# Shaping a minibinder against phosphomevalonate kinase

The target was phosphomevalonate kinase from Podoplea, an enzyme of the mevalonate pathway.

Target sequence: MPKIIYLFMGKRKSGKDYITDLLESALKEKGENVRVVRLSSPIKKIYAERHDLDYEKLLSASDYKEKYRADMIEWSEELRNLDYGFFCRHAIPNEEEDNDKLIWIVSDCRRQTDIDFFEYNFPDIVRVRIKASEKTRQSRGFVFQKGIDDAESECGLDDFDGVDVEINNDNTPDISQLVNRVK

Its site was largely helical, with Trp75, Leu79, Leu82 and Phe86 providing nonpolar surface among the charged Arg50, Glu78, Asp83 and Arg89. Every structure and outcome here came from computation, not experiment.

The starting binder had 73 residues: GLDLTDLKAVAEYFYNKQKELGESGTAEELEELAKYLSDTVNEIYAGGFSLEYSDEFFKIYLQIKKDIKEKRQ

Computed backbone of the complex, before any changes:
Amino acid sequence: MPKIIYLFMGKRKSGKDYITDLLESALKEKGENVRVVRLSSPIKKIYAERHDLDYEKLLSASDYKEKYRADMIEWSEELRNLDYGFFCRHAIPNEEEDNDKLIWIVSDCRRQTDIDFFEYNFPDIVRVRIKASEKTRQSRGFVFQKGIDDAESECGLDDFDGVDVEINNDNTPDISQLVNRVK
Amino acid sequence: GLDLTDLKAVAEYFYNKQKELGESGTAEELEELAKYLSDTVNEIYAGGFSLEYSDEFFKIYLQIKKDIKEKRQ
Repeated sequence: MPKIIYLFMGKRKSGKDYITDLLESALKEKGENVRVVRLSSPIKKIYAERHDLDYEKLLSASDYKEKYRADMIEWSEELRNLDYGFFCRHAIPNEEEDNDKLIWIVSDCRRQTDIDFFEYNFPDIVRVRIKASEKTRQSRGFVFQKGIDDAESECGLDDFDGVDVEINNDNTPDISQLVNRVK
Repeated sequence: GLDLTDLKAVAEYFYNKQKELGESGTAEELEELAKYLSDTVNEIYAGGFSLEYSDEFFKIYLQIKKDIKEKRQ
């Protein structure tokens, strides 16, 4: 069982990766053992394995990635429809070291079922929403895209009201509330 | 009901139902089967970290979805 789990959620261009990087660095400076968990990471890896594709090209090569993007999204959505915890189980660290000293930063919760998976299986959860105003997101290059920004993967946590910490990322974010959860 | 501790038996049940309803069932019967499979899979894995049979359940699920599309053409 990890010592604490941070579940991050937030819209495109809200700056989630920036905040999770700040938190990871701050906790490591305190001597904590930290793992960043990306729920999206096993999607590309497992999709590549099952379709005999080049995983590294899916990560970086824009033409190769765009060729398979629609099929990969549909495939992953069907898997989630079958088994809502599938990608969460593939994303979490293996039990090969002392997990009771480990801190997990789950960087990309997108659905209520992602939160349900962690809440059902683990006791020490901090649910974190990263927000930025629409003006700030637009200044970071956000342009609304139909089929993406109105999809479940972007809107699925809009009505979620169980957030423990909300961080505004319009200016310099204050992560002290997150760091102070670790004793 | 199904004995969820015997994953082979669960997979055999859904495989056989998929074959039966794929041949002689309606799209609505197949939709019900897909929902029952999903509810069953989520119950099996809800409290565990096992990946046993997950590929087999997914293959059955995809075939059910394919059969539904064919019946609605």

It met the target with helix 2, helix 3 and the loop between them. Each variant was made from, and compared with, the best design so far, called the parent.

## Helices 2 and 3 and their connecting loop

Looking at Val41Gln + Asn42Val + Phe49Leu, the predicted binding verdict was strongly unfavorable. The variant could not be placed reliably on the target. In the parent, Val41 lay against target Leu82 and Asp83, Asn42 hydrogen-bonded to the backbone of target Leu82 and Tyr84, and Phe49 rested on target Ile92, Asn121 and Phe122. Valine's side chain cannot form those bonds, but any of the mutations could have contributed.

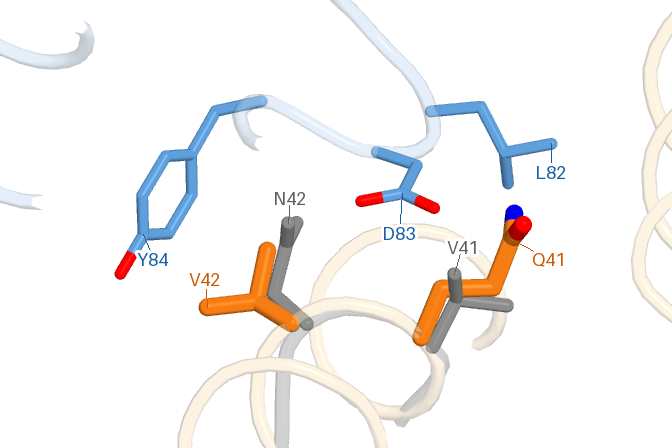
Asn42Val and Val41Gln overlaid on the parent's pose near target Leu82, Asp83 and Tyr84, with old side chains gray, new ones orange and target residues blue. Throughout, dashed lines are the polar contacts of just the one model drawn; the description keeps to bonds found in a majority of the models.

For the Leu62Glu variant, predicted binding deteriorated. Leu62, on helix 3, had leaned on target Glu78, whereas the glutamate formed a salt bridge with target Arg50. The new ion pair perhaps failed to repay the lost packing and the cost of bringing an acid near Glu78.

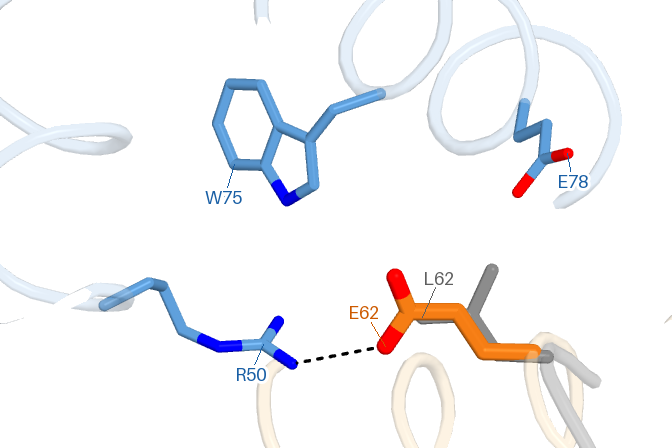
Leu62Glu with target Arg50, Trp75 and Glu78.

With Leu51Glu, modelled binding improved over the parent. This loop leucine had packed against target Arg89 and His90; the glutamate kept the His90 contact and added a hydrogen bond to it. Binder Phe49 also gained contact with target Arg89, and binder Asp55 packed against target Arg50. An acid plausibly suited this polar, basic patch better than a hydrocarbon did. The variant became the parent.

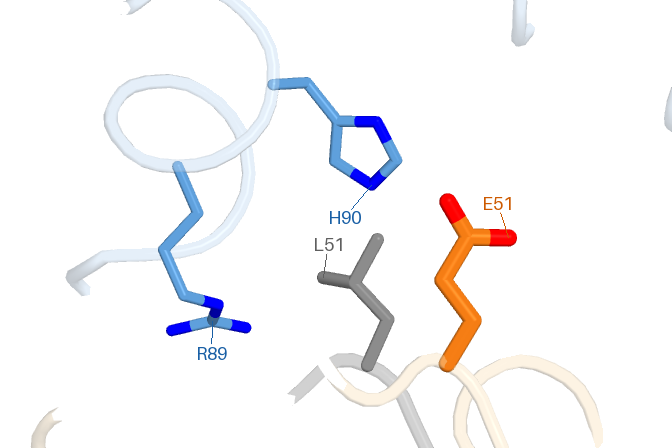
Leu51Glu with target Arg89 and His90.

## Helix 1 and the interface from center to rim

Gly22Ala, applied to the new parent, yielded a binder predicted to be about equivalent. Alanine generally favors a helix more than glycine does, but neither made lasting contact with the target from this helix 1 position. The parent was kept.

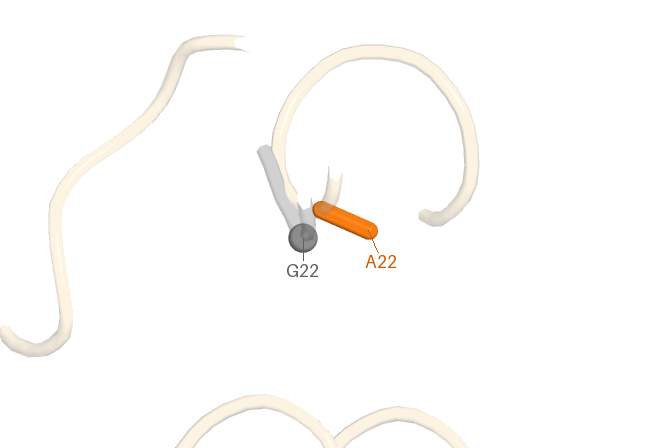
Gly22Ala, with no target residue close enough to draw.

Looking at Val41Met + Ala46Leu + Phe58Arg, the computed verdict was heavily unfavorable. No dependable binding arrangement emerged. Val41 had touched target Leu82 and Asp83, loop residue Ala46 had grazed target Tyr120, and Phe58 on helix 3 had nestled against target Trp75, Glu78, Leu79 and Leu82. Putting a charge into that mostly nonpolar patch was a plausible cause, though the two enlarged side chains may also have mattered.

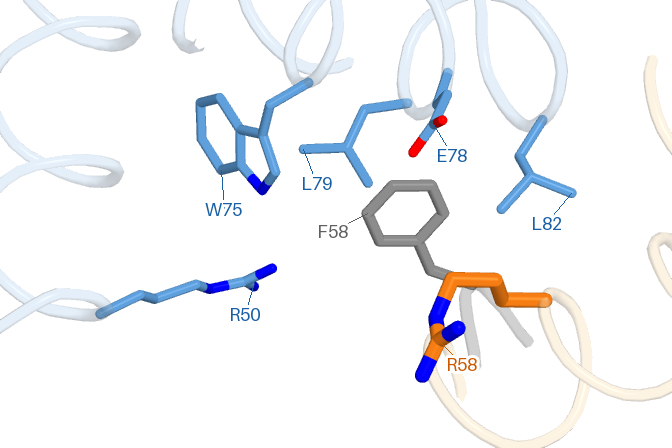
Phe58Arg with target Arg50, Trp75, Glu78, Leu79 and Leu82.

For the Gly48Gln + Phe57Glu + Lys65Ala variant, binding probably deteriorated sharply. Its position on the target was uncertain. The original residues had only brushed target Arg89, Leu82 and Glu78, respectively, so the contacts did not explain the loss. Phe57 might have supported the binder's own fold, but it was not tested alone.

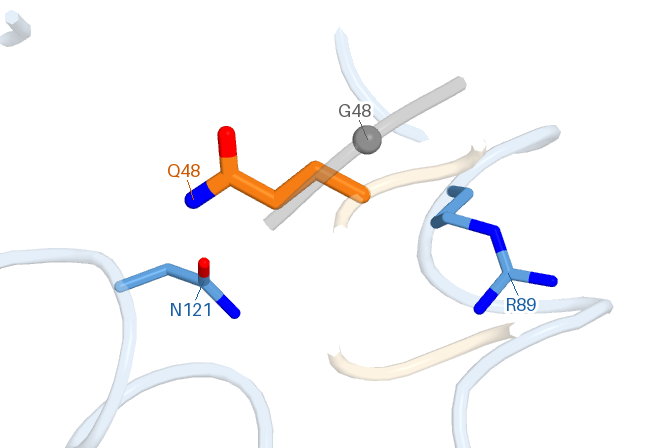
Gly48Gln overlaid on the parent's pose near target Arg89 and Asn121.

With Ser54Gln, predicted binding fell far below the parent's. Ser54, on helix 3, had lightly touched target Arg50 and Phe86, and the glutamine variant found no convincing placement. This single mutation suggested that there was little room here: a residue with slight contacts can still matter by being small.

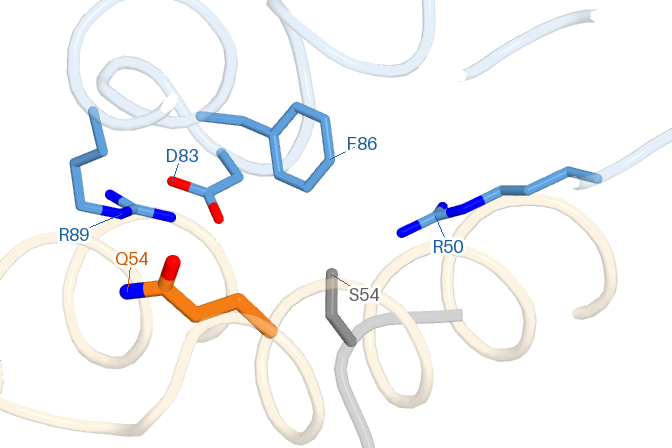
Ser54Gln overlaid on the parent's pose near target Arg50, Asp83, Phe86 and Arg89.

## The binder's amino-terminal region

Thr5Ser yielded a binder modelled as roughly equal to the parent. Neither residue engaged the target from this loop, so removing a methyl group apparently mattered little. The mutation was not retained.

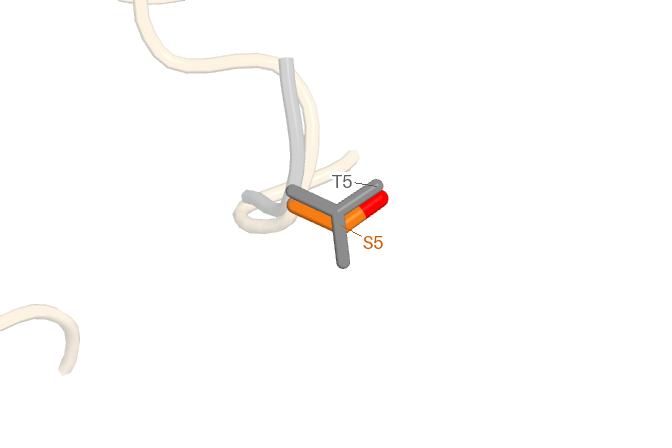
Thr5Ser, with no target residue near enough to show.

Looking at Lys19Glu, the predicted verdict was neutral. The charge was reversed on helix 1, but neither side chain held a contact with the target, which probably explained the indifference. The parent stayed.

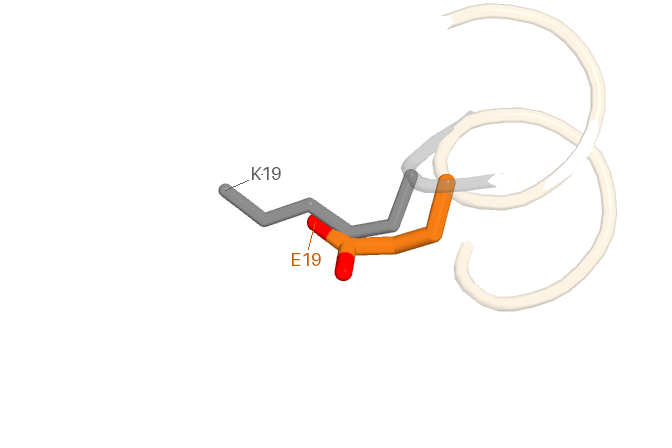
Lys19Glu, with no target residue within drawing range.

## Around target Glu78, Asn81 and Leu82

For the Tyr61Arg variant, binding was predicted to weaken. Tyr61, on helix 3, had rested on target Asn81 and Leu82. Arginine kept those contacts and added a salt bridge and a backbone hydrogen bond with target Glu78, which binder Lys65 now also paired with. Meanwhile, binder Asp55 lost its packing against target Arg50. Exposed salt bridges compete with water, and these may have been worth less than the aromatic ring.

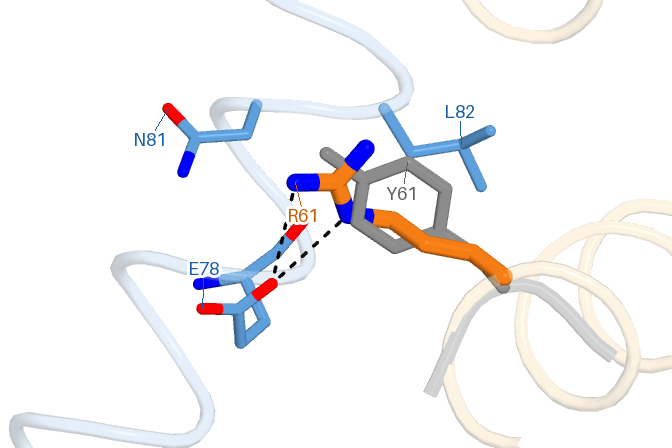
Tyr61Arg with target Glu78, Asn81 and Leu82.

With Ser38Gly + Tyr45Phe + Leu62Phe, computed binding dropped steeply. On helix 2, Ser38 had hydrogen-bonded to the backbone of target Asn81 and Leu82, which glycine merely skimmed, and Phe45 lacked the contact that Tyr45 had made with target Arg89. Phe62 added target Trp75 to its Glu78 contact, while binder Phe58 left Trp75 and picked up target Arg50 and Phe86. Binder Tyr61 gained a hydrogen bond to Glu78, but Val41 and Asp55 lost packing on target Asp83 and Arg50. The lost hydroxyls and the rearranged center were both possible causes.

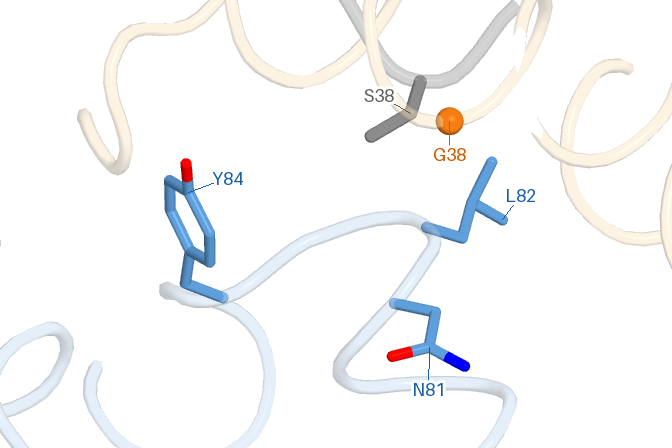
Ser38Gly with target Asn81, Leu82 and Tyr84.

Ser38Tyr + Glu51Gln + Tyr61Arg yielded a far looser predicted binder. No trustworthy complex was obtained. Tyrosine put a bulky ring where serine had bonded to the target backbone, glutamine removed the charge beside target His90, and arginine repeated a mutation already unfavorable alone. Their shares could not be separated.

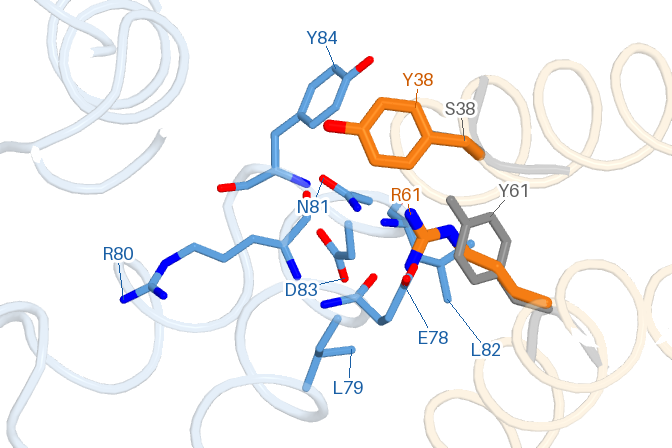
Ser38Tyr and Tyr61Arg overlaid on the parent's pose near target Glu78, Leu79, Arg80, Asn81, Leu82, Asp83 and Tyr84.

## The connecting loop and the contact with target Arg50

Looking at Ser50Asn, the modelled verdict was neutral. Although this binder residue lay between Phe49 and Glu51, neither serine nor asparagine made a persistent target contact. The parent was unchanged.

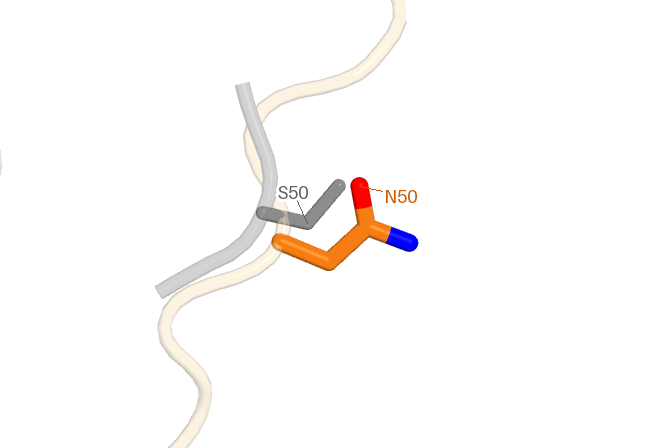
Binder Ser50Asn, with no target residue close enough to draw.

For the Asn42Met + Asp55Gln + Phe58Asp variant, binding probably became much weaker. It could not be positioned with confidence. Methionine lacked Asn42's amide for bonding to the target backbone, glutamine could not keep Asp55's salt bridge with target Arg50, and aspartate replaced Phe58's ring with a charge near target Glu78. Any of these might have contributed.

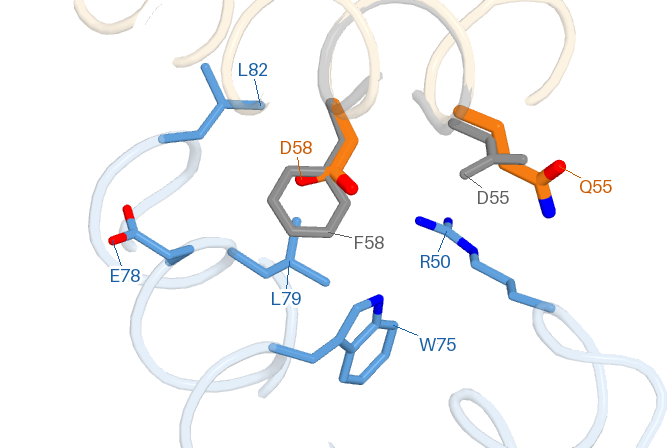
Phe58Asp and Asp55Gln overlaid on the parent's pose near target Arg50, Trp75, Glu78, Leu79 and Leu82.

With Ala11Val + Gly48Gln + Asp55Asn, predicted binding improved over the parent. Position 11, on helix 1, stayed clear of the target, and Gln48 grazed target Arg89 as glycine had. Asn55 still packed against target Arg50, with a hydrogen bond replacing the salt bridge, and binder Phe49 gained contact with target Phe117. No single mutation could be credited, but the salt bridge appeared dispensable, and Gly48Gln was evidently tolerable in this combination. All three were carried forward.

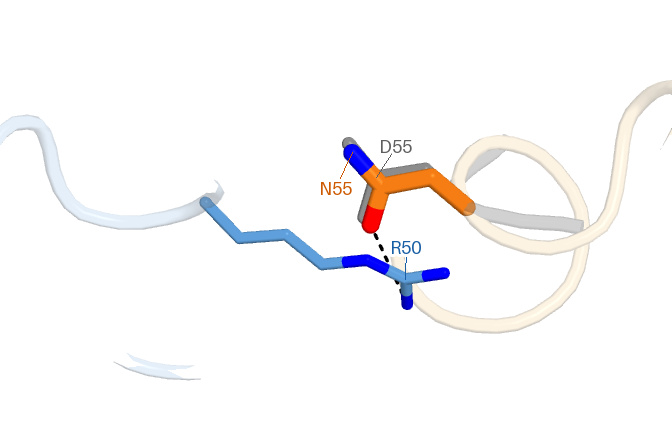
Asp55Asn with target Arg50.

## The interface as a whole

The best design was Ala11Val + Gly48Gln + Leu51Glu + Asp55Asn, predicted to bind far better than the start, with a confidently modelled interface. Its Glu51 formed a salt bridge with target Arg89 and packed against target Phe86 and His90, although it also lay near the like charge of target Asp83.

Final sequence: GLDLTDLKAVVEYFYNKQKELGESGTAEELEELAKYLSDTVNEIYAGQFSEEYSNEFFKIYLQIKKDIKEKRQ

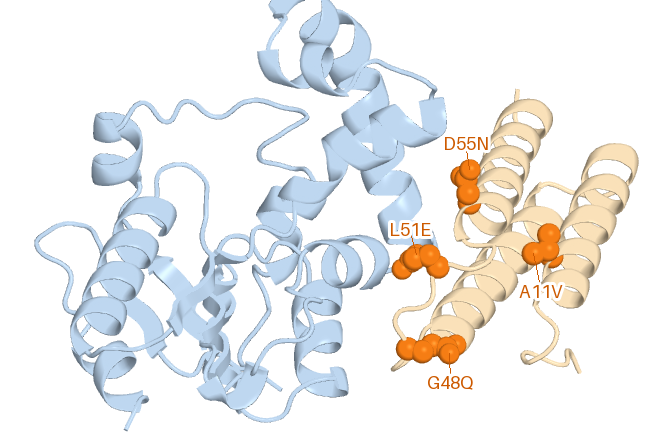
The final complex, with the target pale blue, the binder pale orange and side chains that differ from the start as orange spheres.

The predictions favored a nonpolar center, with binder Phe58 against target Trp75, Leu79 and Leu82, and binder Leu37, Val41 and Tyr61 also covering Leu82. They favored keeping binder Ser38 and Asn42 as compact hydrogen-bonding partners for the target backbone, and Tyr45 and Phe49 as aromatics beside target Arg89. Among these positions, only 61 was mutated alone, so support for the rest was indirect.

At the polar edge, the models preferred an acid at binder position 51, facing target Arg89 and His90, and accepted a neutral amide at 55, facing target Arg50. They argued against enlarging binder Ser54 to glutamine, against trading packing at 61 or 62 for salt bridges and, less directly, against a charge at 58.